# Substitution trials on a three-helix minibinder against a STAS/SEC14 domain

The target is a STAS/SEC14 domain-containing protein from Xanthomonadaceae, and the binder is a minibinder of 68 residues. Structures and outcomes alike are computed predictions here, not measurements, so whether any of these designs really binds is unknown.

Target sequence: MYEPLPSADHIGAYRFTGTLDRADYDACIADVEARLQRHGRIGIYCELDGFTGLTLPALGRDLEYAWRNFGQYHRFARVAVVTTPGFVAGMTQFASHFLPNTEVKVFAPDARVMAQNWVTDFDPEQDSADAD

Starting design: QSILEAYFSRRGSLREARRAFAFYTSLARRIIERHIRSGSASAREIRAAERELARVEEEFERELRALQ

In silico complex, binder last:
Amino acid sequence: MYEPLPSADHIGAYRFTGTLDRADYDACIADVEARLQRHGRIGIYCELDGFTGLTLPALGRDLEYAWRNFGQYHRFARVAVVTTPGFVAGMTQFASHFLPNTEVKVFAPDARVMAQNWVTDFDPEQDSADAD
Amino acid sequence: QSILEAYFSRRGSLREARRAFAFYTSLARRIIERHIRSGSASAREIRAAERELARVEEEFERELRALQ
Repeated sequence: MYEPLPSADHIGAYRFTGTLDRADYDACIADVEARLQRHGRIGIYCELDGFTGLTLPALGRDLEYAWRNFGQYHRFARVAVVTTPGFVAGMTQFASHFLPNTEVKVFAPDARVMAQNWVTDFDPEQDSADAD
Repeated sequence: QSILEAYFSRRGSLREARRAFAFYTSLARRIIERHIRSGSASAREIRAAERELARVEEEFERELRALQ
């Protein structure tokens, strides 16, 4: 299940609970894309609450989207993931090694306010890699 | 605009691109395997996910060959 959360305009903030289906994935992507239309770089704040993964239709959509946008990940300045210690936290930290222009941090559930402050703390217009 | 060309303009390397892609596709395979083990997806859904993964892998290799 996908739930949008209140955030600054340059931050996509989301709660993911249980398994995400195709409609959940599409709704999340639509919000991300809308913010990218308004800002050169954005931050992503994710709360994982009993998150168990994707349905296979959602995975198929993710494969298409992620591949099409493989070269655009520099537009994500910061990513904060709030989750319990475990497999997802470890995979998130490992995956950050493949995002040379993106700062990725994992926070415990009791550090949500710190995560929100950290992910928001950049200038989407001055820190942009977009050079005219 | 080539997908890999955009990646390389941000100072990635061919080795780094291969590693990132392999990591991503390994996660996708683990998700498919979990659905198979749990019986939570139809055979049709499993085949469709496997075809999409294969398609993306083929496109990645095609892009690599085009860069020579």

The starting design folds into three helices, and all three meet the target. Most of the target site is helical and rich in nonpolar and aromatic side chains, with loop residues at its edges. On helix 1, binder residues I3 and L4 pack on target residues W67 and F70, Y7 packs on F70, and A6 sits against G71. In the loop that follows, R10 hydrogen-bonds to H74 and also packs on H74 and A129.

Helix 2 runs through the middle of the interface. Its F23 is buried among M91, F94, A95 and F98 of the target, while R19 and A20 also touch F98. Y24 hydrogen-bonds to D62, both to its side chain and to its backbone, and A28, I31 and I32 line up on L59. Near the end of the helix, the side chain of H35 hydrogen-bonds to the backbone of L54. Helix 3 covers the other edge: E45, I46 and A49 lie on L56, E52 and L53 on L63, and V56, E59, F60 and E63 on W67.

Each trial below changes one or two binder residues in the best design so far, called the baseline.

## 1. Trial 1: R10M + A49G

The substitutions are R10M, in the loop between helices 1 and 2, and A49G, in helix 3. Together they are predicted to be severely damaging, and the baseline stays as it was.

In the baseline, R10 hydrogen-bonds to H74 and packs on H74 and A129, while A49 rests on L56. With both changes made, the model finds no reliable placement for the binder, so the new contacts cannot be read. Methionine cannot replace the hydrogen bond from arginine's side chain, which may be part of the problem. The pair does not show which substitution does the harm.

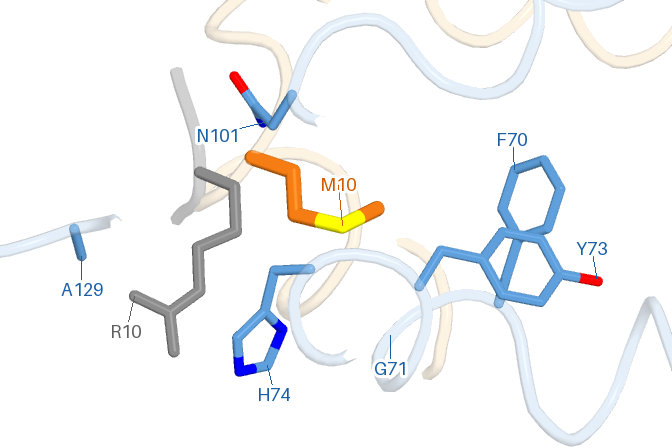
Close-up of R10M, with the old side chain in gray, the new one in orange and target residues including H74, N101 and A129 in blue. In every panel, a dashed line is a polar contact in that particular model; a bond that most other predictions lack is treated as absent in the text.

## 2. Trial 2: E52M

The substitution is E52M, in the middle of helix 3. It is predicted to improve binding, and M52 is carried forward into the baseline.

E52 packs on G60 and L63 of the target. M52 keeps both contacts and adds one to E64, while A28, across on helix 2, now reaches L63 as well. A likely reason is that a nonpolar side chain suits the leucine here better than a charged one. Because the substitution is made alone, the predicted gain belongs to it.

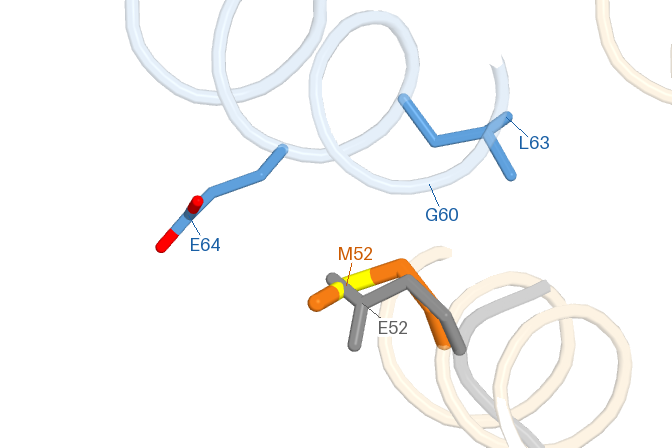
Close-up of E52M with target residues G60, L63 and E64.

## 3. Trial 3: A28V + L53V

The substitutions are A28V, in helix 2, and L53V, in helix 3. The pair is computed to be highly unfavorable, and the baseline is unchanged.

A28 touches L59 and L63, and L53 also packs on L63. V28 keeps only L59, whereas V53 holds its contact. Other losses lie further away: L4 leaves W67, M52 leaves G60, and the backbone of R10 gives up a hydrogen bond to N101 that is present in the baseline. E45 gains packing on L56. One inference is that the interface has little room for a bulkier residue at position 28, but the two changes are not separated.

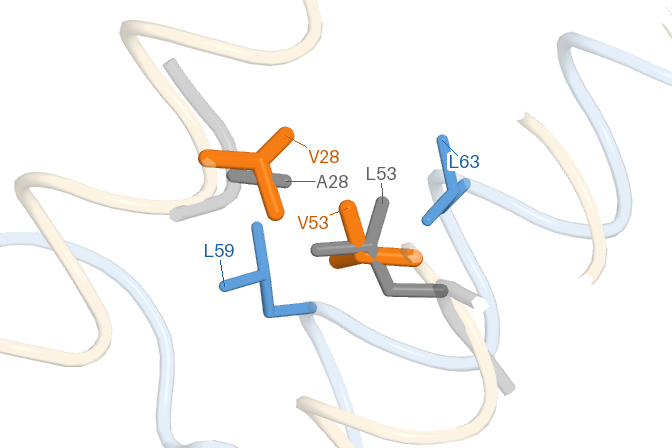
Close-up of A28V and L53V with target residues L59 and L63.

## 4. Trial 4: R10N + H35I

The substitutions are R10N, in the first loop, and H35I, near the end of helix 2. Predicted binding is far weaker with both in place, and neither is kept.

At position 10 little changes: asparagine, like arginine in the baseline, packs on H74 and hydrogen-bonds to N101 through its backbone. At position 35 the difference is larger. The side chain of H35 hydrogen-bonds to the backbone of L54 and packs on T55 and L56, while I35 retains only L56. New packing of R11 on P100 and of I32 on L56 does not offset the damage. The lost hydrogen bond, which isoleucine's side chain cannot make, is a plausible cause, though the pairing leaves this open.

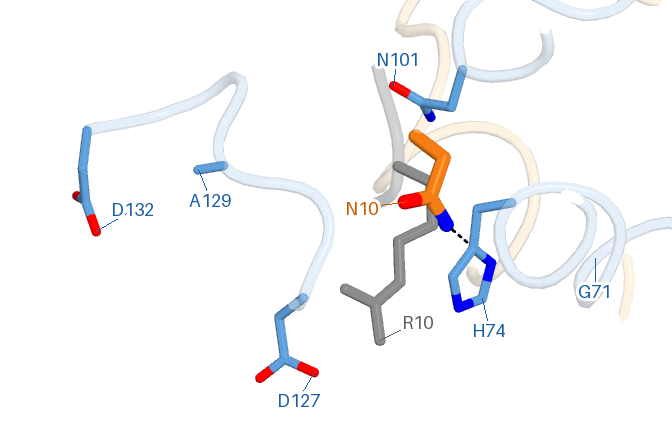
Close-up of R10N with target residues including G71, H74 and N101.

## 5. Trial 5: A28M

The substitution is A28M, in helix 2, facing L59 and L63. It is predicted to impair binding, and the baseline keeps its alanine.

The contacts do not explain this result. M28 still packs on both leucines, and E45 even gains packing on L56. Methionine is much larger than alanine, so the cost may lie in making room for it. With no second substitution, the predicted loss can be assigned to position 28.

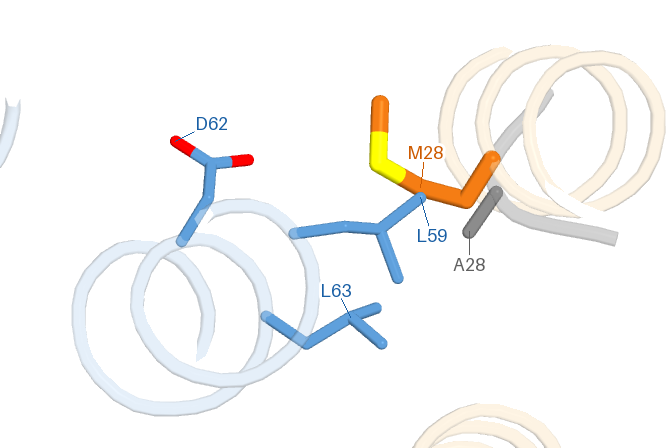
Close-up of A28M with target residues L59, D62 and L63.

## 6. Trial 6: A20I + A49Y

The substitutions are A20I, in helix 2, and A49Y, in helix 3. This combination is predicted to be severely damaging, so the baseline does not move.

A20 packs on F70 and F98, and A49 packs on L56, at separate parts of the interface. After the changes the model again offers no trustworthy placement, and the fate of these contacts is unknown. Tyrosine is far bulkier than the alanine it replaces beside L56, which may prevent a close fit, but A20I could equally contribute.

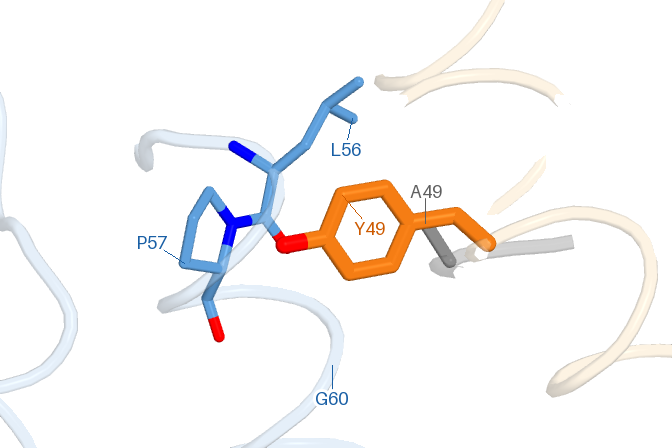
Close-up of A49Y with target residues L56, P57 and G60.

## 7. Trial 7: Y7V + M52N

The substitutions are Y7V, in helix 1, and M52N, in helix 3. Predicted binding is much weaker, and both are set aside.

Y7 packs on F70, while V7 has no steady contact with the target. M52 covers G60, L63 and E64, while N52 makes only slight contact with the first two. The losses spread along helix 1, where L4 leaves W67 and F70 and A6 leaves G71. R34 gains packing on T52. Both replacements are smaller, and the lost nonpolar contact probably matters, but the trial cannot divide the damage between them.

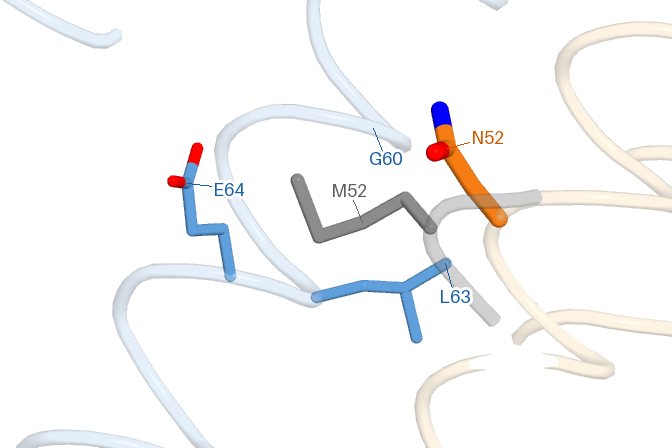
Close-up of M52N with target residues G60, L63 and E64.

## 8. Trial 8: R10N + A20L

The substitutions are R10N, in the first loop, and A20L, in helix 2. Together they are computed to be favorable, and N10 and L20 join M52 in the baseline.

N10 packs on H74, keeps its backbone hydrogen bond to N101 and now also hydrogen-bonds to H74 through its side chain. L20 holds F70 and F98 and adds Y73. A17 gains packing on F70, while F23 loses F98. The larger nonpolar side chain at position 20 plausibly suits this aromatic patch. R10N also appears in the unfavorable pair with H35I, so its effect depends on its partner or is outweighed by it, and the share of each change here is unresolved.

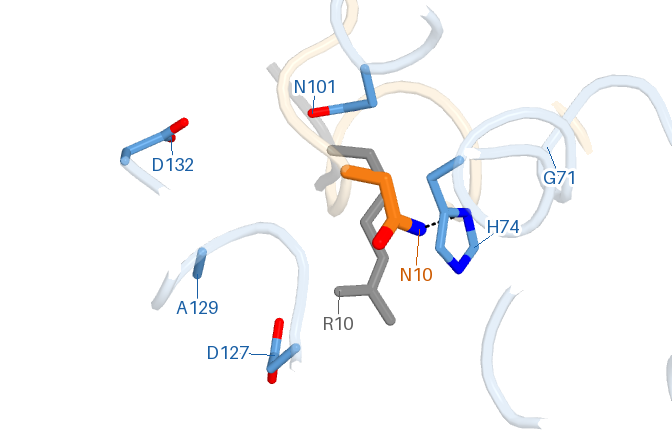
Close-up of R10N with target residues including G71, H74 and N101.

## 9. Trial 9: I3L + E16P

The substitutions are I3L, near the start of helix 1, and E16P, in helix 2. The pair is predicted to be severely damaging, and the baseline is retained.

I3 packs on W67 and F70, and L3 keeps only F70. E16 has faint contact with H97, F98 and P100, of which P16 retains a trace at F98. Elsewhere, A6 loses G71, L20 loses Y73, and the backbone of N10 loses its hydrogen bond to N101. Proline often disturbs a helix, which may account for losses beyond the altered sites, although I3L is not tested separately.

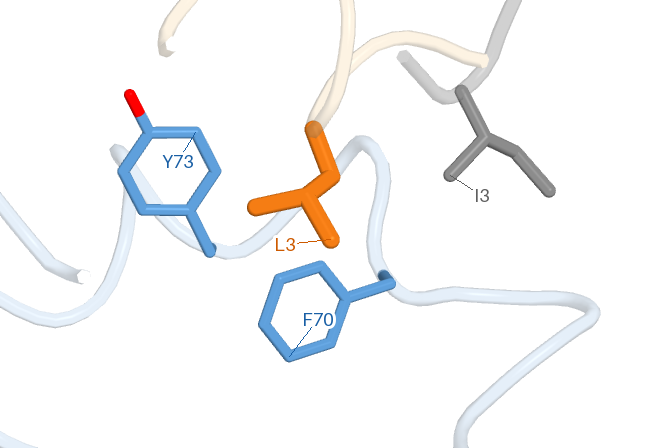
Close-up of I3L, with the old binder laid onto the new pose and target residues F70 and Y73 drawn.

## 10. Trial 10: F23Y + E63D

The substitutions are F23Y, at the center of helix 2, and E63D, toward the end of helix 3. They are computed to be highly unfavorable together, and the baseline stands.

F23 packs on M91, F94 and A95. Y23 gains a side-chain hydrogen bond to the backbone of G90 and packs on F94 and F98, but it loses M91 and A95. E63 packs on W67, where the shorter D63 makes only marginal contact. L20 gains F94, and A28 loses L63. The added polar hydroxyl may be poorly suited to the nonpolar pocket around F23, but E63D may share the blame.

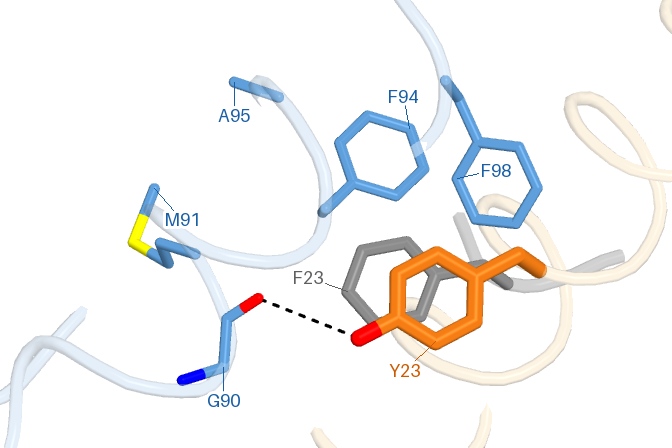
Close-up of F23Y with target residues G90, M91, F94, A95 and F98.

## 11. Trial 11: Y7I

The substitution is Y7I, in helix 1. Predicted binding is weaker, and Y7 stays in the baseline.

Y7 packs on F70 and its side chain hydrogen-bonds to the backbone of F98. I7 makes no steady contact with the target. I3 and L4 both lose F70, and the backbone hydrogen bond from N10 to N101 disappears, while F23 gains F98 and R30 gains F87. Isoleucine is nonpolar but lacks an aromatic ring, which is a reasonable explanation for the lost packing on F70. Here the effect is isolated to position 7.

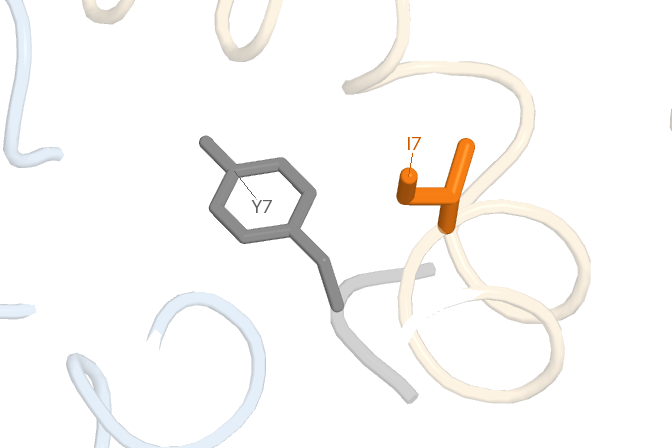
Close-up of Y7I, with the old binder laid onto the new pose; no target residue is close enough to be drawn.

## 12. Trial 12: R30N

The substitution is R30N, in helix 2. It is predicted to be tolerated, with binding about the same, and the baseline keeps R30.

R30 has only slight contact with F87 and M91, and N30 has no steady contact at all. Such a weak starting contact probably leaves little to lose.

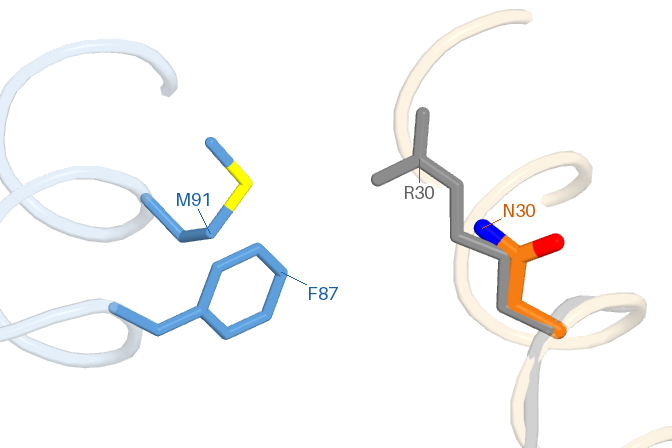
Close-up of R30N with target residues F87 and M91.

## 13. Trial 13: L27E

The substitution is L27E, also in helix 2. Its predicted effect is neutral, and the baseline is not altered.

L27 packs on F87, whereas E27 packs on M91 instead. A charged residue might be expected to fare badly beside nonpolar neighbors, yet one contact replaces another, which may be why little changes.

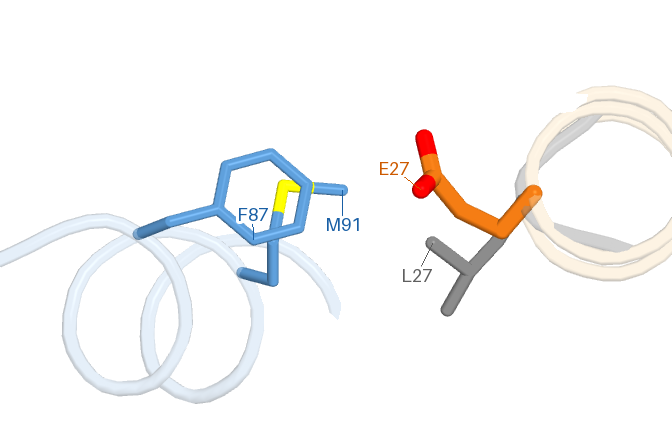
Close-up of L27E with target residues F87 and M91.

## 14. Trial 14: A28K + R55N

The substitutions are A28K, in helix 2, and R55N, in helix 3. Together they are predicted to be severely damaging, and neither enters the baseline.

K28 keeps the contacts with L59 and L63 and forms a salt bridge with D62. R55 forms a salt bridge with E64, though it also lies close to the like-charged R68, and N55 has no steady contact. Y7 gains Y73 and R30 gains F87, while A17 loses F70, L20 loses Y73 and E45 loses P57. The new charge pair evidently does not rescue the design. Losing the older one may contribute, but the two effects are not separated.

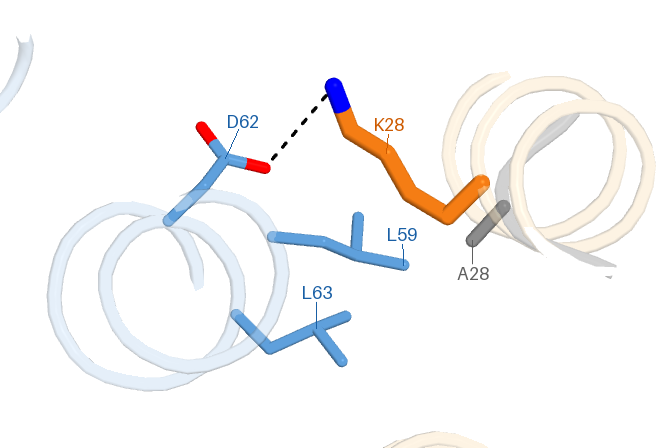
Close-up of A28K with target residues L59, D62 and L63.

## 15. Trial 15: E16M + Y24H

The substitutions are E16M and Y24H, both in helix 2. They are predicted to be advantageous as a pair, and M16 and H24 are carried forward with M52, N10 and L20.

E16 has only faint contact with H97, F98 and P100, while M16 packs firmly on F98 and P100. R11 gains P100 too. Y24 hydrogen-bonds to the side chain and backbone of D62 and packs on L63 and A66; H24 retains only the hydrogen bond to the D62 side chain. Since position 24 loses contacts, the predicted gain may come from placing a nonpolar residue at position 16, but no single-substitution trial confirms it.

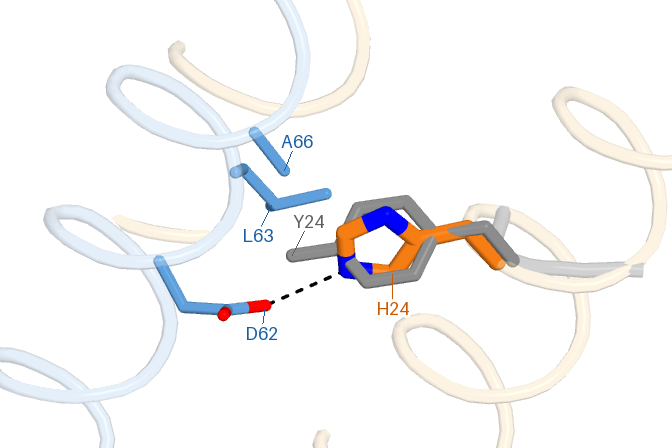
Close-up of Y24H with target residues D62, L63 and A66.

## 16. Trial 16: A43E + E50Q

The substitutions are A43E and E50Q, both in helix 3. Predicted binding is essentially unchanged, and the baseline remains in place.

Neither position has a steady target contact before or after the change. The only difference is that E45 loses its packing on L56. Both side chains probably lie outside the working interface, where a change of charge matters little.

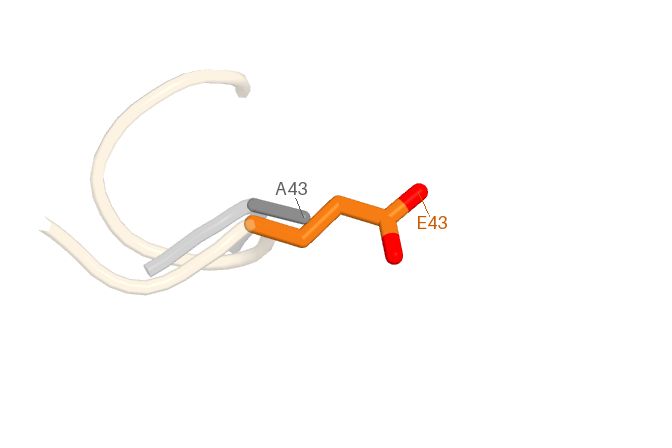
Close-up of A43E; no target residue is close enough to be drawn.

## 17. Trial 17: I3P + E45D

The substitutions are I3P, near the start of helix 1, and E45D, early in helix 3. The pair is computed to be neutral, and the baseline keeps I3 and E45.

P3 packs on W67 but loses F70, and D45 packs on P57 but loses L56. Each position therefore gives up one contact and keeps another. Proline is usually easier to accommodate near the start of a helix, which may help explain why it is tolerated here.

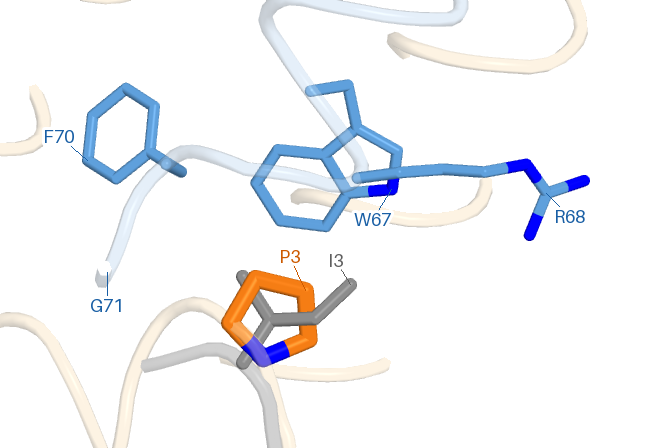
Close-up of I3P with target residues W67, R68, F70 and G71.

## 18. Trial 18: Y7F

The substitution is Y7F, in helix 1. It is predicted to be tolerated, leaving binding about the same, and Y7 is kept.

F7 still packs on F70 and gains P100, but it loses the side-chain hydrogen bond to the backbone of F98. R11 no longer packs on P100. Phenylalanine differs from tyrosine only by the missing hydroxyl, so the aromatic ring appears to matter more than that hydrogen bond.

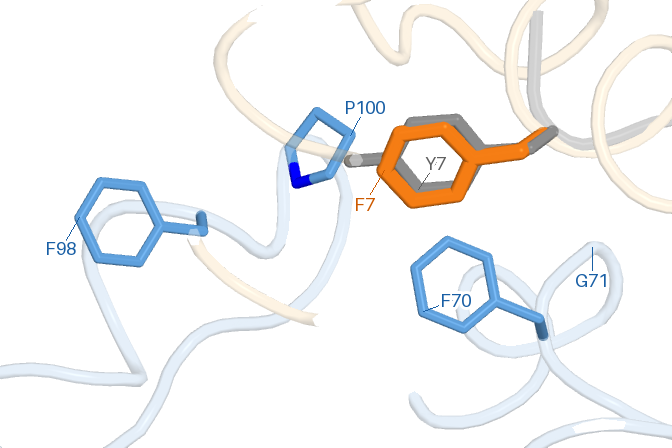
Close-up of Y7F with target residues F70, G71, F98 and P100.

## The final design

The best design is the baseline reached in trial 15. It carries R10N, E16M, A20L, Y24H and E52M, and its predicted binding is far stronger than that of the starting design.

Final design: QSILEAYFSNRGSLRMARRLFAFHTSLARRIIERHIRSGSASAREIRAAERMLARVEEEFERELRALQ

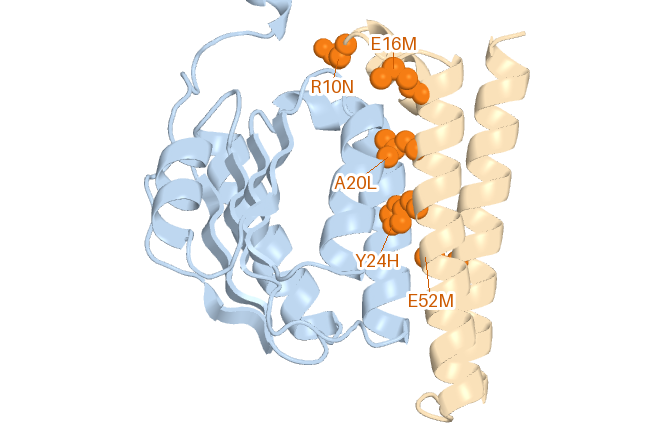
The whole final complex, with the target in pale blue, the binder in pale orange and the side chains that differ from the start as orange spheres.

## What this target wants from a binder

The predictions favor a binder that covers the target's nonpolar helical surface closely and places polar groups only where they have partners. The clearest evidence comes from substitutions made alone. Position 52, facing L63, favors a nonpolar methionine over glutamate. Position 7, against F70, favors an aromatic ring: tyrosine and phenylalanine are about equal, while isoleucine is worse. Position 28, between L59 and L63, favors alanine over methionine, and the failed pairs containing valine or lysine there are consistent with a need for a small residue.

Other lessons rest on paired changes and remain provisional. Leucine at position 20 and methionine at position 16 appear in favorable pairs and add contacts around F70, Y73, F98 and P100, but isoleucine at position 20 appears in a failed pair, so nonpolar character alone is no guarantee. Asparagine at position 10 can serve H74 and N101, although it does not rescue the pair with H35I. Keeping H35, F23 and the charge pair between R55 and E64 is the cautious choice. So is keeping alanine at position 49, where glycine and tyrosine both occur in failed pairs.

At the edge there is more freedom. Positions 27 and 30 tolerate the single changes tried, and the pairs at 43 and 50 and at 3 and 45 are also neutral. What the predictions advise against is adding bulk at position 28, removing the aromatic ring at position 7, and assuming that a new hydrogen bond or salt bridge will repay a disturbed nonpolar fit.